# Design review: a minibinder for an ArsR-type protein

The target was an HTH arsR-type domain-containing protein from Actinomycetes.

Target sequence: MVRGSDTDLPSTPDVLRALGDPVRWEIVRQLAGVGELACGRLEETLPISKSTISYHARILSRAGLLSVRKEGRNHFYTLRRDTLRGLIAELAEVAPPHRATAAANRTTAPPTVDGATELPTW

Starting binder: DSSEDKDIDRAVYKAIRRVIYLIDIFEENPGDLSEEVRELIHIAISLLADILEAILDGSPDIKELLELFRELYKELIELMKKEKKEKQ

Structure prediction before any mutation:
């Protein structure tokens, strides 16, 4: 699959679609608060079966949000924070640019960021 | 508390779903959207980025950001409905 990443016409990122489910969002939320979480802990906090948890974890893993460490019969999940920060950066690029480069290109409004553009005392 | 955290989680999930919807309509017919609607969509996307970053960093601003998003989204939906009605 080819990514045409330079346009401001986005396709919904795969990571964002993976987060668009209440179970998957809650799994990510719990993982964000800890370094690693045993699957058994998710079974204690989520009102769903172990097989349903595994299904959602596979979707998160395929989207790159989750890594799985298997130790015997136990699964341990870790949030890939770099993936989530990548999503954040991608979303920020879709928003109108506010960098100094855009401001230097033209002055659409007085730059209040500089503050010093209030009239000099002289 | 656990109850307040669940409310925040629900609100974040809704913001995610709403941004997915906005991106999908932006992709389908970008020329049908007014400049004002397109600008509000970009702001909504930027707010979601801020919300997600606040979650990752543990920022206390999460509730304020969620309220801003909710208000913006309501305004955006109302504007889109108004503009669709004006075009018949």

All structures and mutation effects were inferred from computational predictions, not measured.

## Helix 2 beside target V94

The first variant, H42R in binder helix 2, was predicted to stabilize the complex and became the running best. Histidine had hydrogen-bonded to the backbone of target V94 and rested against V94, A95 and P96. Arginine kept only the packing against V94, while binder I45 picked up target L9. That new hydrophobic contact may have helped, though the contacts do not fully explain the gain.

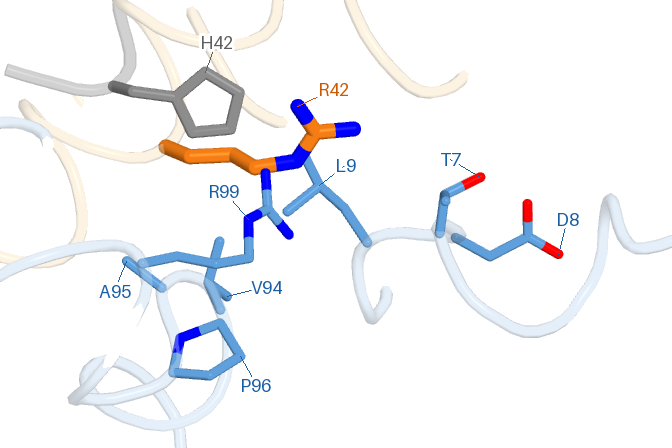
H42R near target V94, A95 and P96, with the old side chain gray, the new one orange and target residues blue. Dashes in these pictures mark polar contacts in a single prediction; some don't hold up in repeat predictions, and the text doesn't count them.

## The surface around target W25 and its neighboring helices

Y13R, in helix 1, brought a large predicted loss. Tyrosine had covered target G20, D21, P22 and W25, whereas the arginine variant could not be placed reliably. A flexible, charged chain probably substitutes poorly for a ring lying against proline and tryptophan.

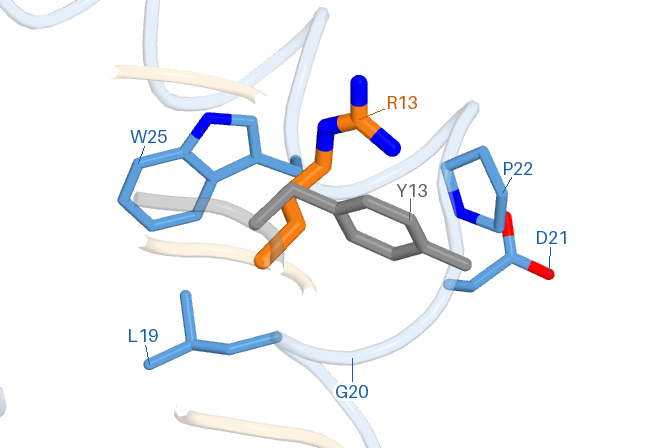
Y13R beside target G20, D21, P22 and W25.

Y13Q with F26D, both in helix 1, was predicted to destabilize the complex severely. Glutamine still reached target P22 and W25 and hydrogen-bonded to the G20 backbone, but aspartate gave up the contact between binder F26 and target L9. The binder shifted, and its I45 also left L9. Removing either aromatic ring could have been responsible.

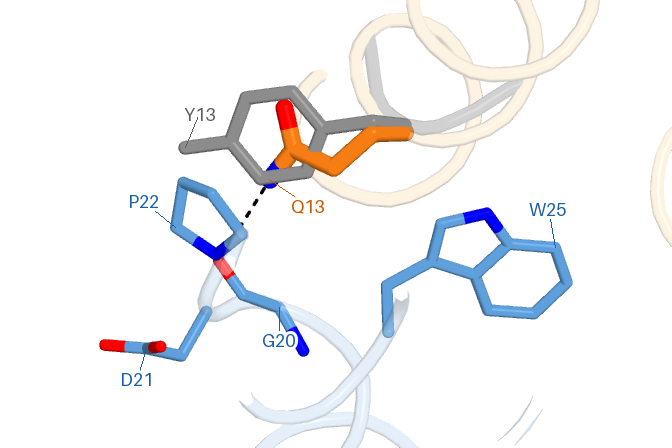
Y13Q with target G20, D21, P22 and W25, the old binder overlaid on the new pose.

Pairing R17Y in helix 1 with L56K in helix 2 gave a large predicted loss. Binder R17 had touched target G20, and binder L56 had lain against target R81, L84 and R85. No dependable pose emerged. Lysine might be repelled by those two target arginines, but neither mutation was tested alone.

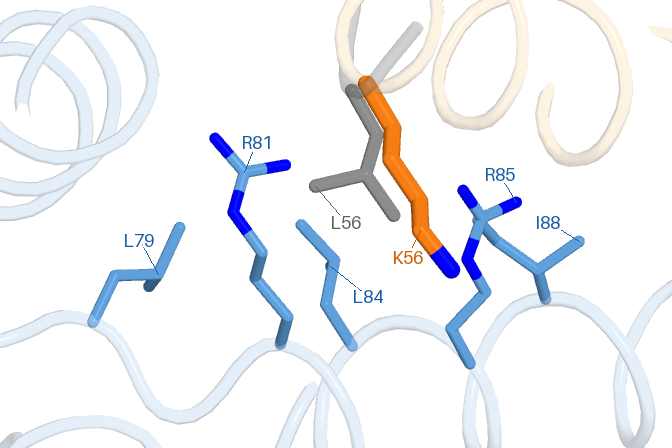
L56K overlaid on the earlier pose, near target R81, L84 and R85.

D9A, early in helix 1, left predicted stability about the same, so it was not kept. Alanine preserved the backbone hydrogen bond to target W25 and the packing against target R29. It removed both a salt bridge to R29 and a close approach to the like-charged target E26, effects that may have offset each other.

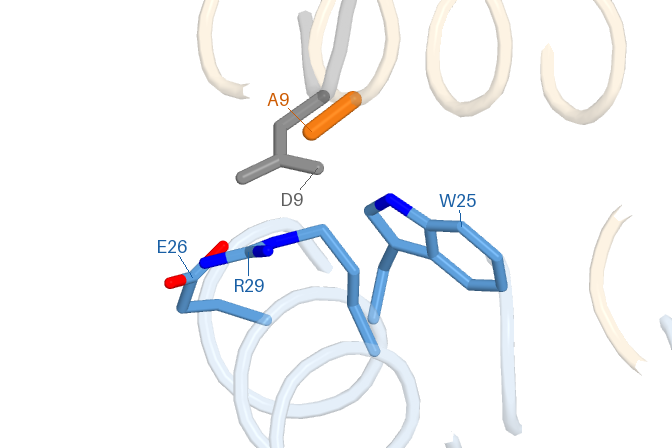
D9A beside target W25, E26 and R29.

In helix 2, L48M was predicted to destabilize the complex. Leucine had packed against target L91, which methionine only grazed. Binder L52 gained target L87, but binder Y13 lost target G20 and D21. The branched leucine may fit this hydrophobic spot better than a longer, more flexible chain.

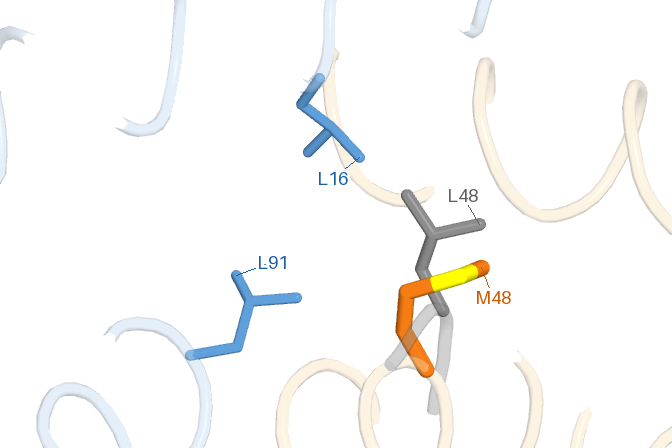
L48M with target L16 and L91.

## The target's N-terminal segment and the interface rim

A predicted loss followed D24Y in helix 1. Aspartate had made a hydrogen bond to target T12 and a salt bridge to target R17, while tyrosine found no lasting partner. The binder moved and made new contacts elsewhere, which apparently did not make up for that polar pair.

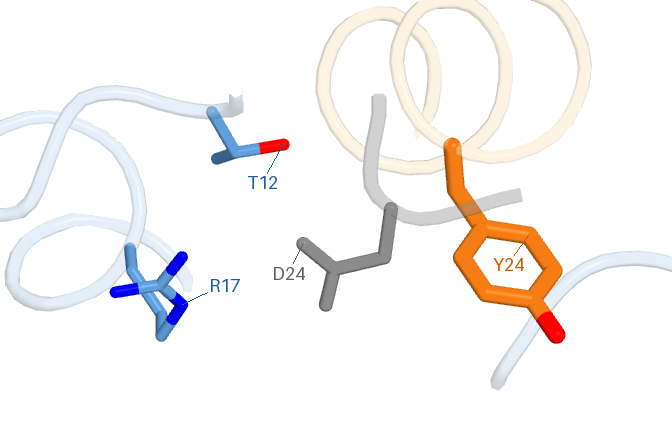
D24Y beside target T12 and R17.

E27A, farther along helix 1, made little predicted difference and was not carried forward. Glutamate had hydrogen-bonded to the backbone of target S11 and T12, whereas alanine merely brushed target L9, P10 and S11. Those bonds seem to have contributed little, perhaps because water competes for them.

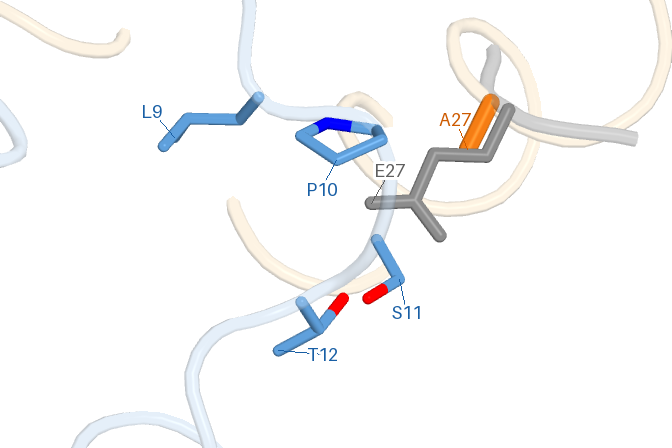
E27A along target L9, P10, S11 and T12.

Together, I41K and I43L in helix 2 were predicted to destabilize the complex. Binder I41 had lightly touched target L9, lysine held no contact, and position 43 had no steady partner before or after. The pose changed, and binder Y13 lost target G20 and D21. Altered packing within the binder is possible, but the local contacts do not settle the cause.

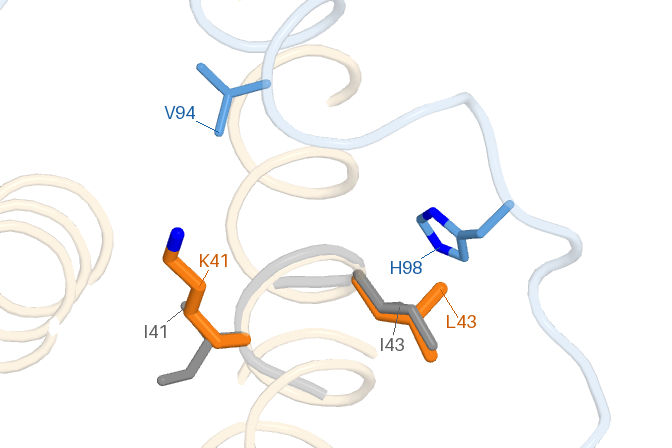
I41K and I43L with target V94 and H98, the old binder overlaid on the new pose.

The helix 1 mutation D24F produced a predicted loss. Like tyrosine, phenylalanine gave up the bonds to target T12 and R17, found no replacement and shifted the binder. Both results suggest that this site prefers a small acidic group to an aromatic ring.

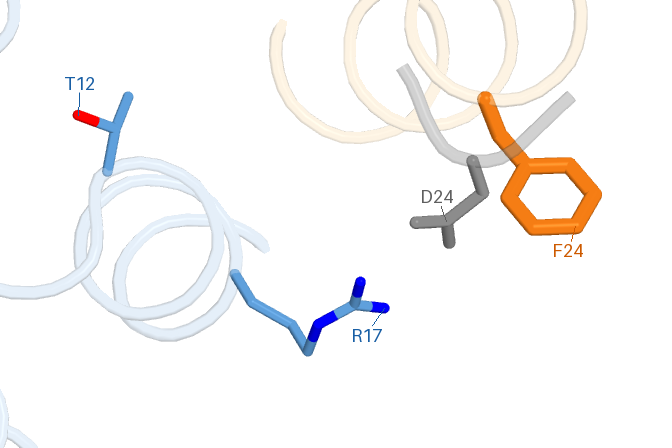
D24F beside target T12 and R17.

With E39T in helix 2, predicted stability was essentially unchanged, and the running best stood. Glutamate had formed a salt bridge with target R99, and threonine made no persistent contact. That ion pair therefore appeared dispensable, as exposed ones often are.

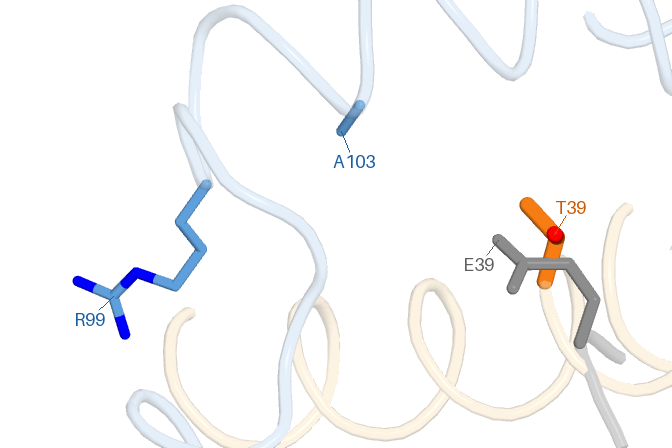
E39T near target R99 and A103.

Combining F26L in helix 1 with L56I in helix 2 led to a large predicted loss. Leucine did not maintain the phenylalanine's contact with target L9. Isoleucine kept target L84 and R85 and added I88, but lost its packing and backbone hydrogen bond with target R81. As the binder moved, its I20 and I23 both left target T12. The two mutations' shares of the loss could not be separated.

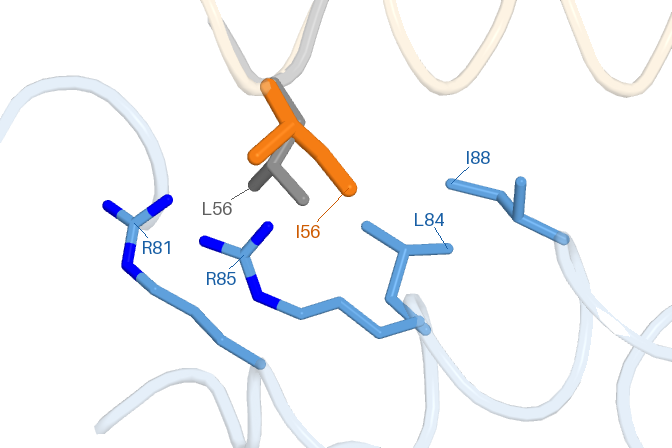
L56I with target R81, L84, R85 and I88, the old binder overlaid on the new pose.

F26K alone was predicted to destabilize the complex greatly. Where phenylalanine had packed against target L9, lysine left the binder without a reliable placement. This variant isolated position 26 and suggested that its large hydrophobic ring mattered, consistent with both double mutants that removed it.

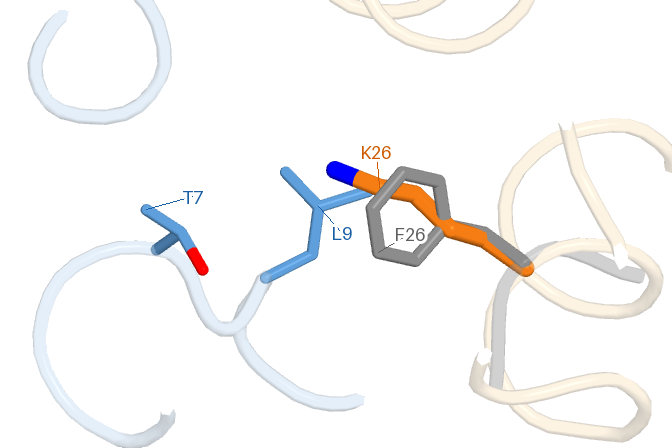
F26K overlaid on the earlier pose, near target T7 and L9.

I20A, in the middle of helix 1, caused a large predicted loss. Isoleucine had spanned target T12, L16 and R17, but alanine reached only L16. The binder shifted, and its I23 contact and D24 hydrogen bond with target T12 disappeared. Bulk at position 20 probably helps seat these neighbors as well as burying surface itself.

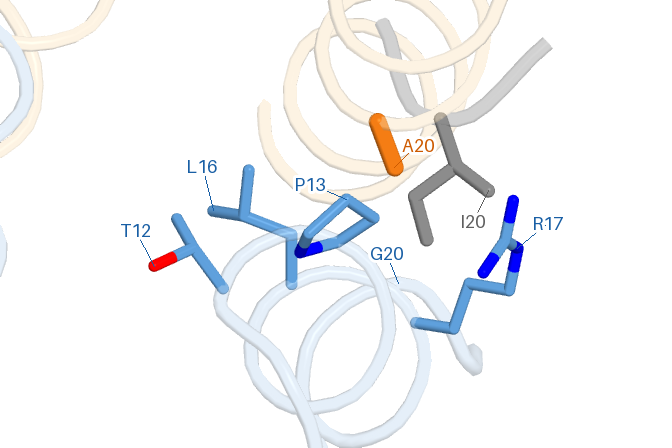
I20A among target T12, L16, R17 and G20.

When I20A was combined with E27Q, the result was a predicted loss against the running best. Alanine again touched only target L16, and glutamine lost the backbone bonds to target S11 and T12. In the shifted pose, binder I16 gained target G20 and binder L52 gained target L87. The contacts do not clearly explain why this loss was milder than with I20A alone.

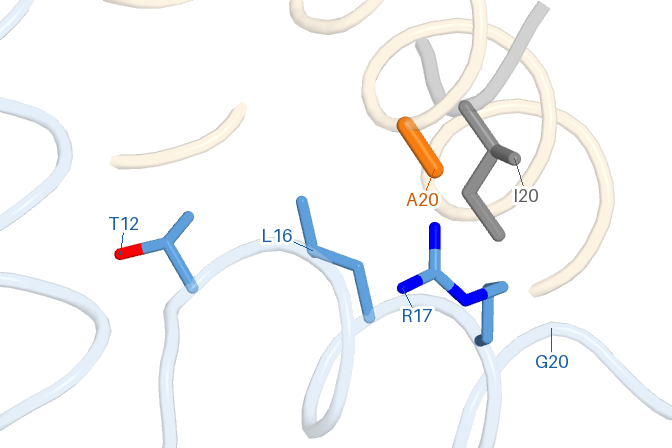
I20A with target T12, L16, R17 and G20.

## Positions outside the contact surface

K14R in helix 1 and L33I in the connecting loop together gave a predicted gain, and both joined H42R in the running best. Neither position had a steady target contact before or after. The binder settled differently, with its I41 and R42 meeting target L9 and its L48 meeting target L16. Meanwhile, binder I45 left target L9 and binder I55 left target W25. The benefit was presumably indirect and cannot be assigned to either mutation.

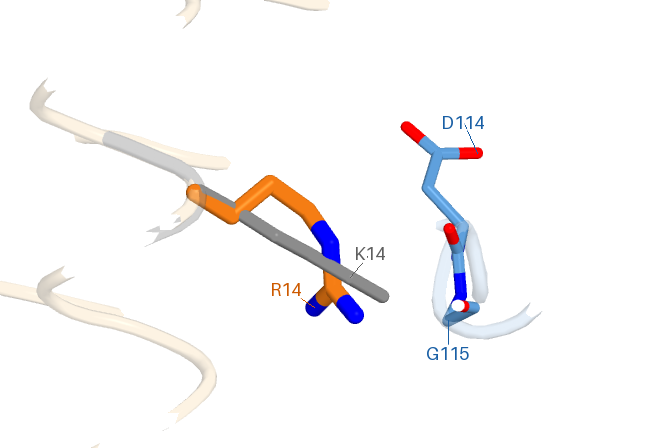
K14R with target D114 and G115, the old binder overlaid on the new pose.

## The C-terminal end of helix 2

On this new background, L56F was predicted to stabilize the complex and was kept. Leucine had contacted target R81, L84 and R85. Phenylalanine retained L84 and exchanged the two arginines for target W25, V28, R29 and A32. The larger ring appeared to bridge two target helices across a mostly nonpolar surface, which probably explains the gain.

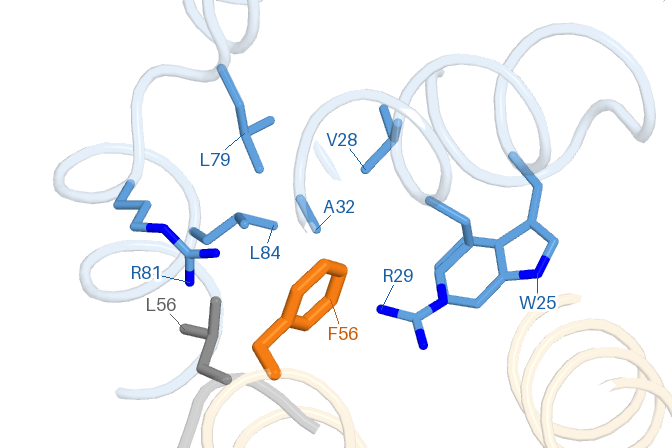
L56F among target W25, V28, R29, A32 and L84, the old binder overlaid on the new pose.

## The whole interface

The best design carried K14R, L33I, H42R and L56F. It showed a large predicted gain over the starting binder, and its interface was modelled with confidence.

Final binder: DSSEDKDIDRAVYRAIRRVIYLIDIFEENPGDISEEVRELIRIAISLLADILEAIFDGSPDIKELLELFRELYKELIELMKKEKKEKQ

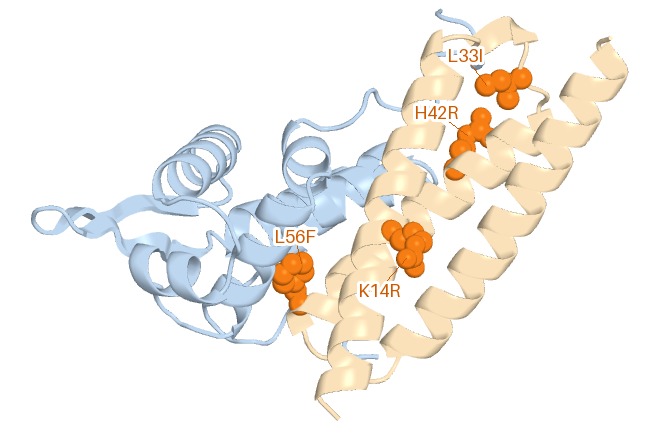
The final complex, with the target pale blue, the binder pale orange and side chains that differ from the start as orange spheres.

In helix 1, the predictions favored an aromatic Y13 against target P22 and W25, a bulky aliphatic I20 across target T12, L16 and R17, an acidic D24 for target T12 and R17, and an aromatic F26 on target L9. In helix 2, they favored leucine over methionine at 48, beside target L91, and phenylalanine at 56, between target W25 and L84. Arginine was preferred to histidine at 42, and in the final model it formed a salt bridge with target D8. Binder R14 and I33 were supported only as a pair.

Binder V12, I16, I23, I45 and L52 supplied further hydrophobic packing but were never varied. The acidic side chains at binder positions 9, 27 and 39 could each be replaced with little predicted effect. The predictions argued against positive charge in place of the rings at 13 or 26, against shrinking position 20, and against aromatic bulk at 24.